A minibinder against a Leptospira response regulatory domain-containing protein

The target is a response regulatory domain-containing protein from Leptospira.

Target sequence: MKVLVLDSGATVRKIISSFFPSEDFQIVEAATAKEGLDLAFQESFDLITIGMVLPDADGFSVCKIIRGSLRDKKSSACKDSKIYLITSGDIDSNRDKAIEFGFDGIYPKPSGIEEFKAVIEKIIELAYGQENTTHVVSQDHKKIAIVDDSELNLLLLGKILKKNGFQVQAFTEGKKALEFLLSTDMEISHIFTDWVMPDFSGEEFVEAMRKQNRFDSIPIAVITGLEENEGISISKLPKNVQILHKPYSERSILEYIQKN

Starting binder sequence: SIEEELEPLVRELRELLENFDPDDPESLREINRIYRELVDLFLEHYDELSPEVKFKVMRVAGYYERKMRRLRRERRRRRQ

This is the structural model for those sequences.
């Protein structure tokens, strides 16, 4: 099995390469689009990982060239290879483009060594798993709705969630959030809502969500300040609804999502 | 420190919000400029901030948002 690892970061390339068992895999690294393309037209690779930002091109251009360009009147030997984009960028804004340009999947660039290991193990499973080798796997695994009438609060929570690989649907109004959820086929894994909002409160929003049996399984976190807690009784909250206090930390948000 | 950069912006924004002329475009431009700088630093450095500074920034930002929301409502009524 031959793997081409194309990323501008030497540390990233070494980490990615270290997770392929050396007995079963031959790893070739490239730091630039030119190096990666030269290799992809000279050799056959079973798997290619590409970083989004390269010194001399973007990763989309590299994938497009491998899929469709000719050198010396020949297609690349990697034309039908499994090609994955690994990016620190926004998965939502890049998903459609990654599919259009011919990637088999898009994954967030993890922040730690163990997360990198998990991403690489998943890519190996998808590329060499018999049932998954014919599928385009572009997975945002979790789509999260956030509801708050404060633009700063939406920007802050949205930034935390997107930084950690989640897709975010943000609403300044509970009624609009409800209308979207009632009309969409999108699977929402978690909801974060403020409790005190003008016109349509977080309480009204939670009650409306729990009137719809299909949403009962979606965990709802009520984000509230200490002063805003006075109207909330824990014993009166519907099932699968919890309170998170302001100011929250990135860790507390991620721990909530992990546990629920 | 980033907290030493944020504290003056919080103080200045609060003072301007209390004292600005809502019919003076220059006053609104200055408030919006300081608010944007405050928000950019806050979002960039959020994980480094103490709970006290987080509360202070969020409080003045809420004040800004309420003031701007009220101003927009008043301008709509004047056009009618």
């Amino acid at each position: 099995m031959k793997v081409l690892v194309l990323d501008s970061g030497a540390t990233v390339r070494k980490i990615i390469s270290s997770f392929f068992p050396s007995e079963d895999f031959q790893i070739v690294e490239a730091a630039t689009a030119k190096e990666g393309l030269d290799l992809a037209f000279q050799e056959s690779f079973d798997l290619i990982t590409i970083g989004m930002v390269l010194p001399d091109a973007d990763g989309f251009s590299v994938c497009k060239i491998i899929r469709g360009s000719l050198r010396d009147k020949k297609s690349s030997a990697c034309k039908d290879s499994k090609i994955y984009l690994i990016t620190s960028g926004d998965i939502d804004s890049n998903r459609d483009k990654a599919i259009e340009f011919g990637f088999d999947g898009i994954y967030p660039k993890p922040s730690g060594i163990e997360e990198f290991k998990a991403v690489i193990e998943k890519i190996i499973e998808l590329a060499y798993g018999q049932e998954n080798t014919t599928h385009v796997v572009s997975q945002d695994h979790k789509k999260i709705a956030i509801v708050d009438d404060s633009e700063l609060n939406l920007l802050l929570l949205g930034k935390i969630l997107k930084k950690n690989g989640f897709q975010v649907q943000a609403f300044t109004e509970g009624k609009k959030a409800l209308e979207f959820l009632l009309s969409t086929d999108m699977e929402i894994s978690h909801i974060f809502t403020d409790w005190v909002m003008p016109d349509f409160s977080g309480e009204e929003f939670v009650e409306a969500m729990r009137k719809q049996n299909r949403f009962d399984s979606i965990p709802i976190a009520v984000i509230t300040g200490l002063e805003e807690n006075e109207g909330i009784s824990i014993s009166k909250l519907p099932k699968n609804v919890q309170i998170l206090h302001k100011p929250y930390s990135e860790r507390s948000i991620l721990e909530y999502i992990q546990k629920n | 420190s980033i907290e030493e950069e944020l504290e003056p912006l919080v103080r200045e924004l609060r003072e301007l919000l209390e004292n600005f002329d809502p019919d003076d475009p220059e006053s609104l431009r200055e408030i919006n400029r300081i608010y944007r700088e405050l928000v950019d630093l806050f979002l960039e450095h959020y994980d480094e901030l103490s709970p006290e500074v987080k509360f202070k920034v969020m409080r003045v930002a809420g004040y800004y948002e309420r003031k701007m929301r009220r101003l927009r409502r008043e301008r709509r009524r004047r056009r009618q």

All structures and outcomes described here come from computation, and none has been measured in an experiment.

The first candidate changes the binder's phenylalanine 42 to leucine, leucine 43 to phenylalanine, phenylalanine 55 to valine and glutamate 65 to alanine. Predicted affinity falls sharply. In the starting design, Phe42 and Leu43 lie against the target's Leu152 and Leu156, Phe55 meets its Pro247, and Glu65 hydrogen bonds to its Ser150. The candidate cannot be placed reliably on the target, and no single edit can be blamed. The starting design remains the template, the best design so far and the one that receives the next edits.

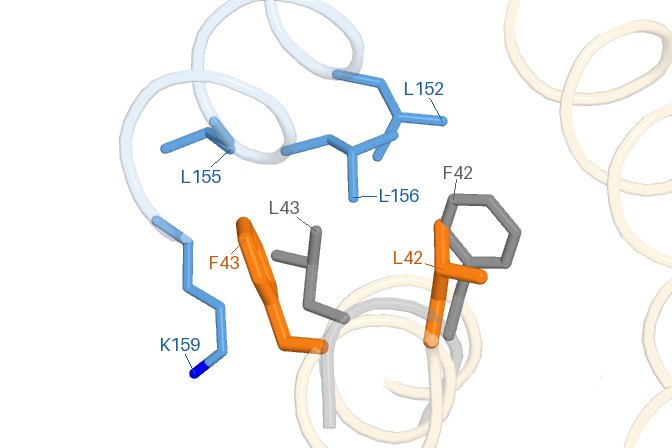
Leucine 43 to phenylalanine and phenylalanine 42 to leucine, overlaid on the earlier pose near the target's Leu152, Leu155, Leu156 and Lys159, with old side chains gray, new ones orange and target residues blue. In every panel, a dashed line is a polar contact in that particular model; the text follows the consensus of the predictions, so the two can differ.

With phenylalanine 55 changed to tyrosine, in the binder's third helix, predicted binding is improved. Phe55 rests against Pro247 in a target loop, whereas Tyr55 makes no lasting contact with the target, so the contacts do not explain the gain. This candidate becomes the template.

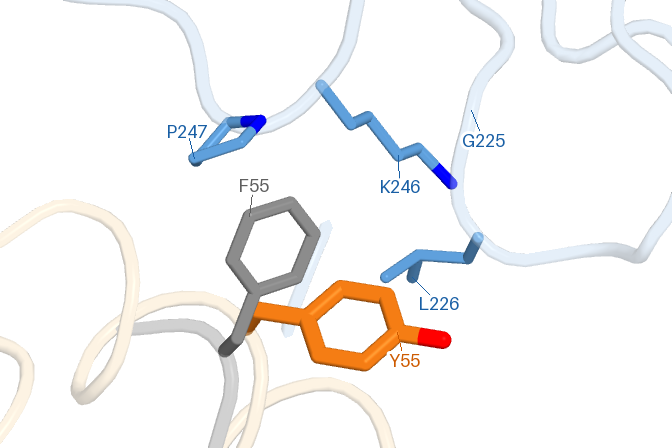
Phenylalanine 55 to tyrosine, with the target's Gly225, Leu226, Lys246 and Pro247.

The next candidate takes tyrosine 55 to leucine and is expected to be a stronger binder. Where the tyrosine has no stable partner, Leu55 settles against the target's Lys246 and Pro247. A smaller, aliphatic side chain probably fits well against the proline ring and the hydrocarbon part of the lysine. Leu55 is carried forward.

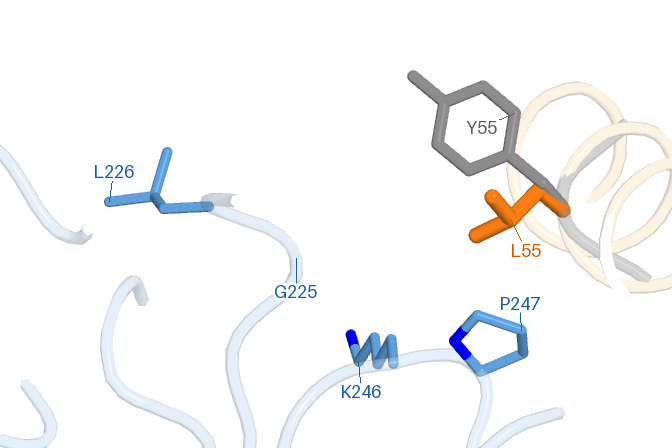
Tyrosine 55 to leucine, with the target's Gly225, Leu226, Lys246 and Pro247.

Changing leucine 43 to phenylalanine, in the second helix, gives a candidate predicted to bind far worse. Leu43 contacts Leu152, Leu155 and Leu156 on a target helix, and its backbone hydrogen bonds to the target's Lys159. Phe43 keeps only the first two of these partners, and the binder shifts, bringing its Met58 against the target's Tyr248. The ring seems too bulky for a site that leucine fills well, and the template keeps Leu43.

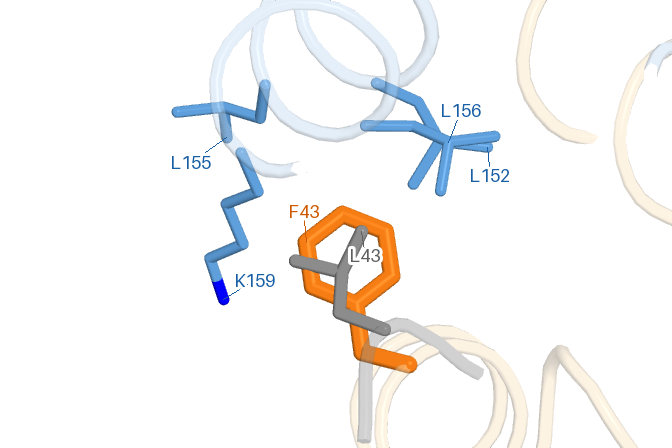
Leucine 43 to phenylalanine, with the target's Leu152, Leu155, Leu156 and Lys159.

Another candidate combines phenylalanine 42 to isoleucine, aspartate 47 to tryptophan, leucine 55 to tyrosine and glutamate 65 to tyrosine. Predicted binding is greatly reduced, and no dependable pose emerges. The edits remove Asp47 from beside the like charge of the target's Glu250, but they also replace the nonpolar contacts of Phe42 and Leu55 and the hydrogen-bonding carboxylate of Glu65. Their separate effects are unknown, and none is retained.

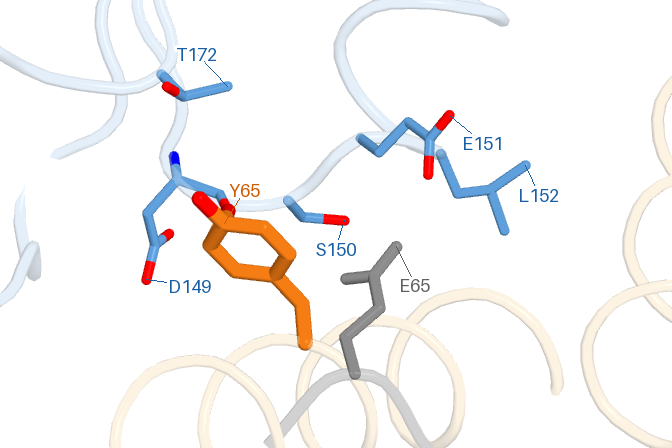
Glutamate 65 to tyrosine, with the target's Asp149, Ser150, Glu151, Leu152 and Thr172.

When tyrosine 35 is changed to leucine in the second helix, predicted affinity falls. Tyr35 only grazes the target's Leu152, and Leu35 has no persistent contact. The larger residue may help cover the edge of the leucine patch or support neighbouring binder side chains, although so faint a contact explains little. Tyr35 stays.

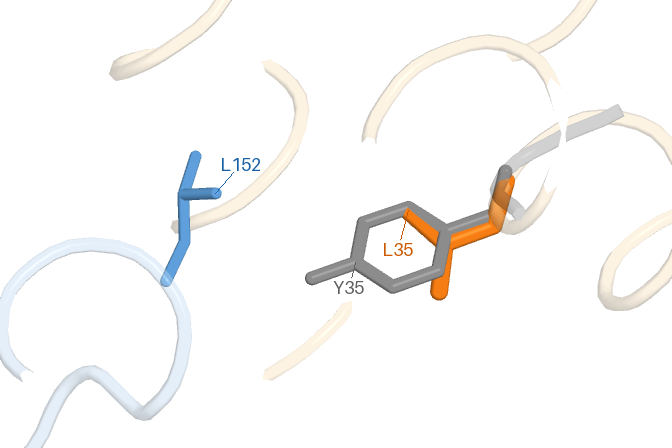
Tyrosine 35 to leucine, with the target's Leu152.

Glutamate 65 to phenylalanine, in the third helix, yields what is expected to be a much weaker binder. Glu65 hydrogen bonds to the target's Ser150 and to the backbone of its Glu151 and Leu152. These residues lie where a helix begins, and exposed backbone amides in such places are good partners for a carboxylate. Phe65 touches Ser150 and Glu151 but cannot make those bonds. The pose moves, so that the binder's Met58 meets the target's Lys246 and Tyr248, and its Arg36 approaches the like-charged Arg95 of the target. The template is unchanged.

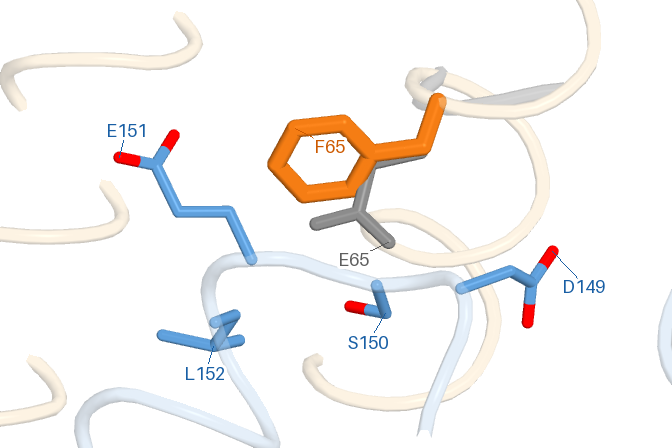
Glutamate 65 to phenylalanine, with the old binder overlaid on the new pose near the target's Asp149, Ser150, Glu151 and Leu152.

A candidate carrying valine 39 to alanine, tyrosine 46 to serine, leucine 55 to asparagine and alanine 61 to valine is predicted to bind much worse. In the template, Val39 and Ala61 both touch the target's Leu152, Tyr46 lies against its Leu156, and Leu55 meets its Lys246 and Pro247. The candidate has no trustworthy placement. Lost nonpolar surface and crowding at position 61 are both plausible causes, and the whole set is dropped.

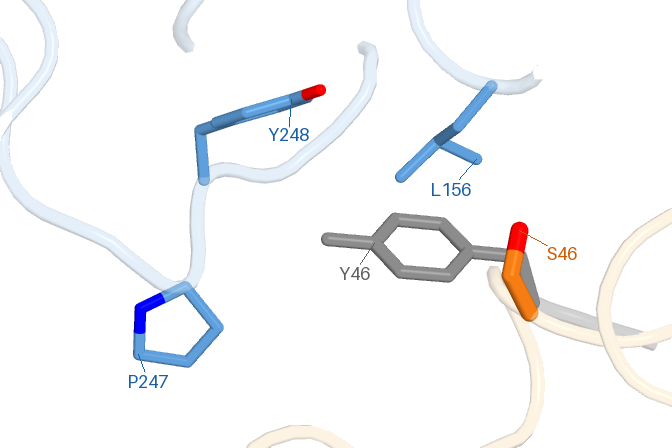
Tyrosine 46 to serine, overlaid on the earlier pose near the target's Leu156, Pro247 and Tyr248.

With tyrosine 46 changed to phenylalanine, in the second helix, predicted affinity falls steeply. Tyr46 both contacts the target's Leu156 and hydrogen bonds to the backbone of its Tyr248, linking the helix and loop portions of the site. Phenylalanine lacks only the hydroxyl, yet the binder's position becomes uncertain. This suggests that the hydrogen bond is an anchor for which the ring alone cannot substitute. Tyr46 is kept.

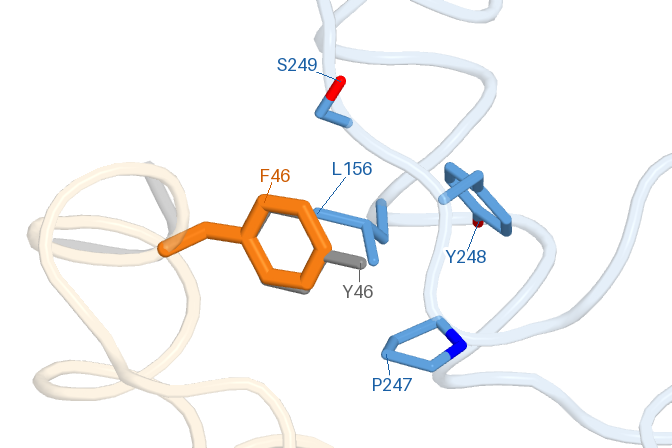
Tyrosine 46 to phenylalanine, with the target's Leu156, Pro247, Tyr248 and Ser249.

Valine 39 to isoleucine, glutamate 44 to glutamine, proline 51 to glycine and arginine 69 to phenylalanine are tried together, and predicted binding is strongly reduced. Ile39 still meets the target's Leu152, while positions 44 and 51 still just brush its Lys159 and Pro247. Phe69, however, loses the salt bridge and backbone hydrogen bond that Arg69 makes with the target's Asp149. Elsewhere, the binder's Ala61 parts from Leu152 and its Asp47 gains a salt bridge to the target's Lys163. The lost arginine is a likely contributor, though it is not tested alone. The template stands.

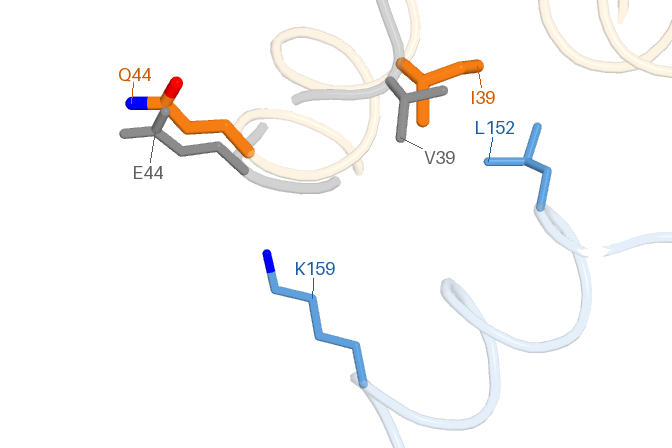
Valine 39 to isoleucine and glutamate 44 to glutamine, with the target's Leu152 and Lys159.

The candidate with glutamate 65 changed to leucine is expected to be a far weaker binder. Leu65 lies against the target's Asp149 and Ser150 but forms none of the glutamate's hydrogen bonds. As with phenylalanine, nonpolar contact appears to be a poor exchange for those bonds, even though it removes a negative charge from beside the target's Glu151. Glu65 remains.

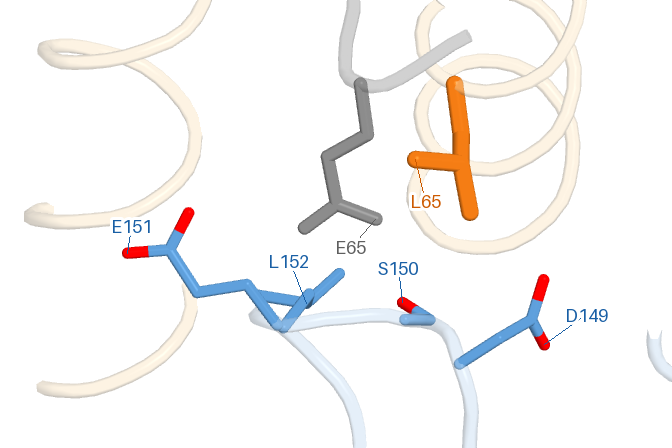
Glutamate 65 to leucine, with the target's Asp149, Ser150, Glu151 and Leu152.

Next come leucine 43 to lysine, leucine 55 to tyrosine, valine 57 to lysine and methionine 58 to alanine. The candidate is predicted to bind far worse and finds no convincing pose. In the template, Leu43 sits among the target's leucines, Val57 skims its Leu152, and Met58 skims its Asn153 and Leu156. Placing charges near this nonpolar patch may be costly, but the edits also shorten position 58 and undo Leu55. None is carried forward.

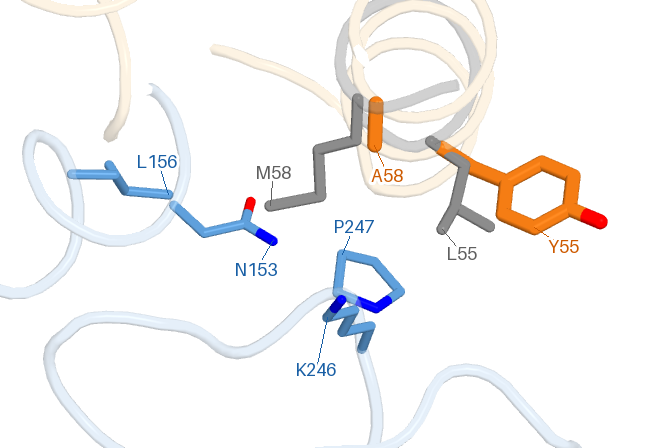
Leucine 55 to tyrosine and methionine 58 to alanine, overlaid on the earlier pose near the target's Asn153, Leu156, Lys246 and Pro247.

On changing leucine 55 to glutamate, predicted affinity falls. The contacts with the target's Lys246 and Pro247 disappear, and Glu55 lies near the target's Glu227 without forming a salt bridge to the lysine. Lost packing and charge repulsion probably both contribute, and the template keeps Leu55.

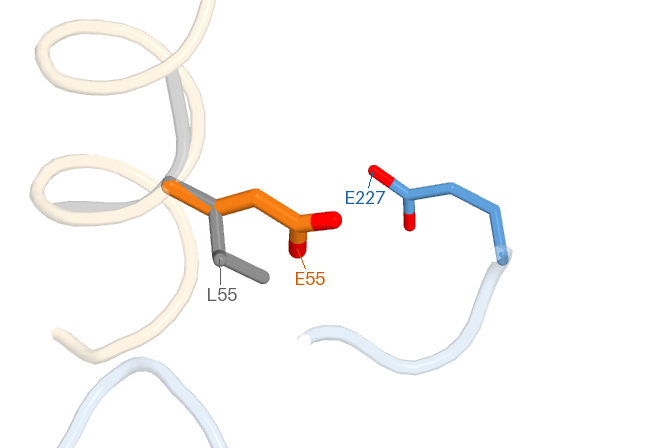
Leucine 55 to glutamate, with the old binder overlaid on the new pose near the target's Glu227.

On changing aspartate 47 to asparagine, in the second helix, predicted affinity rises. Asp47 sits close to the negative charge of the target's Glu250, whereas Asn47 hydrogen bonds to it. An amide is nearly the same size as a carboxylate but is neutral and can donate a hydrogen bond, so the edit appears to turn a repulsion into an attraction. This candidate is the new template.

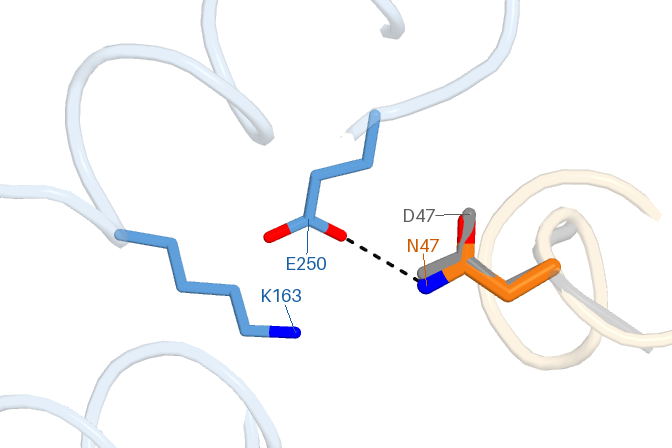
Aspartate 47 to asparagine, with the target's Lys163 and Glu250.

A further candidate has phenylalanine 42 to valine, leucine 43 to alanine, glutamate 44 to arginine and glutamate 65 to arginine. It is expected to be a much weaker binder, and its pose cannot be established. The edits shrink two residues that cover the target's leucines, put a positive charge near its Lys159, and remove the carboxylate that binds the backbone of its Glu151 and Leu152. Any of these could matter, and all are discarded.

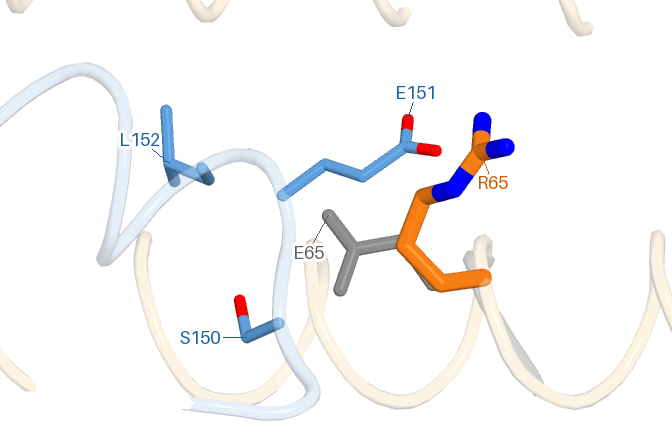
Glutamate 65 to arginine, overlaid on the earlier pose near the target's Ser150, Glu151 and Leu152.

With leucine 43 to phenylalanine, asparagine 47 to tyrosine, proline 51 to alanine and leucine 55 to methionine, predicted binding is greatly reduced. In the template, Asn47 bonds to the target's Glu250, Pro51 touches its Pro247, and Leu55 reaches its Leu226, Lys246 and Pro247. The candidate has no reliable arrangement on the target. Phe43 is very unfavorable alone and may be enough to explain this, so little is learned about the other edits. The template is retained.

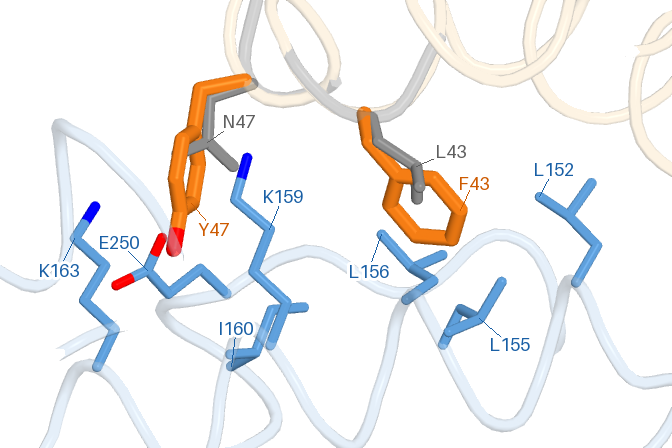
Leucine 43 to phenylalanine and asparagine 47 to tyrosine, overlaid on the earlier pose near the target's Leu152, Leu155, Leu156, Lys159, Ile160, Lys163 and Glu250.

After leucine 55 is changed to isoleucine, predicted binding is essentially unchanged. Ile55 meets the target's Pro247 but not its Leu226 or Lys246. The binder's Pro51 also loses touch with Pro247, and its Glu65 no longer presses against the target's Glu151. These contacts seem to carry little weight, and either aliphatic isomer serves at position 55. The template keeps leucine.

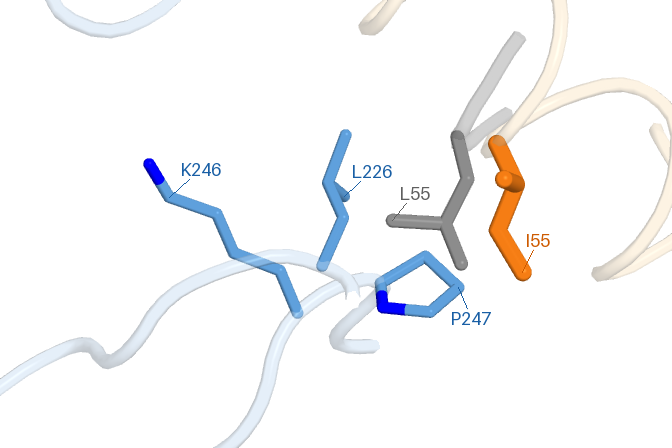
Leucine 55 to isoleucine, with the target's Leu226, Lys246 and Pro247.

A candidate combining proline 25 to glutamate, glutamate 37 to valine, aspartate 40 to proline and proline 51 to aspartate is predicted to bind better. The first three positions, in the second helix, have no regular contact with the target before or after. Asp51, in the third helix, touches the target's Pro247 as Pro51 does. The contacts do not account for the gain, which cannot be assigned to any one edit. All four are carried forward.

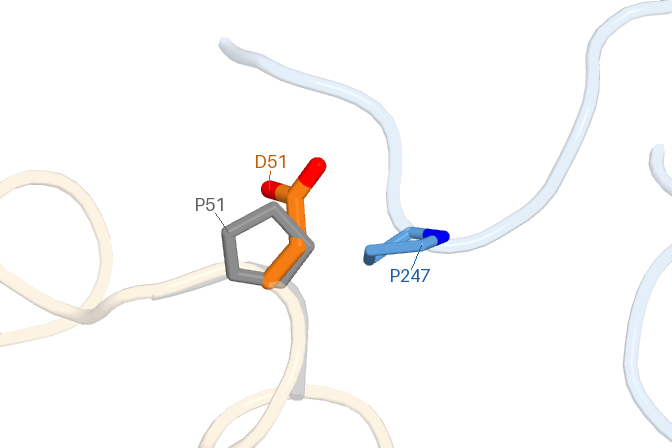
Proline 51 to aspartate, with the target's Pro247.

This candidate is the best overall and is predicted to bind far better than the starting design, with a confidently modelled interface. It differs from the start in Glu25, Val37, Pro40, Asn47, Asp51 and Leu55.

Final binder sequence: SIEEELEPLVRELRELLENFDPDDEESLREINRIYRVLVPLFLEHYNELSDEVKLKVMRVAGYYERKMRRLRRERRRRRQ

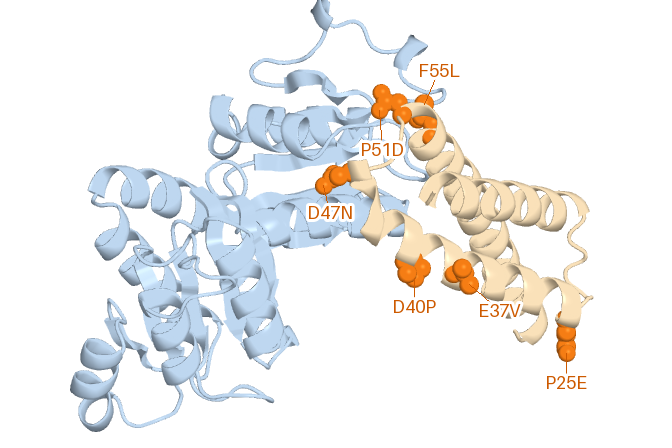
The whole final complex, with the target pale blue, the binder pale orange and the side chains that differ from the start as orange spheres.

The predictions favor a binder that covers the target's Leu152, Leu155 and Leu156 with closely fitted nonpolar side chains, here Val39, Phe42, Leu43 and Ala61, of which only Leu43 is tested alone. Around this patch they favor specific polar partners: tyrosine at 46 for the backbone of the target's Tyr248, glutamate at 65 for its Ser150 and the adjoining backbone, asparagine at 47 for its Glu250 and, less certainly, arginine at 69 for its Asp149. The target's Pro247, also touched by the binder's Asp51 and Lys54, is best served by leucine or isoleucine at 55, and tyrosine is preferred to leucine at 35. The predictions disfavor phenylalanine at 43, loss of the hydroxyl at 46, nonpolar replacements at 65, and acidic side chains at 47 or 55, where they face the target's own glutamates.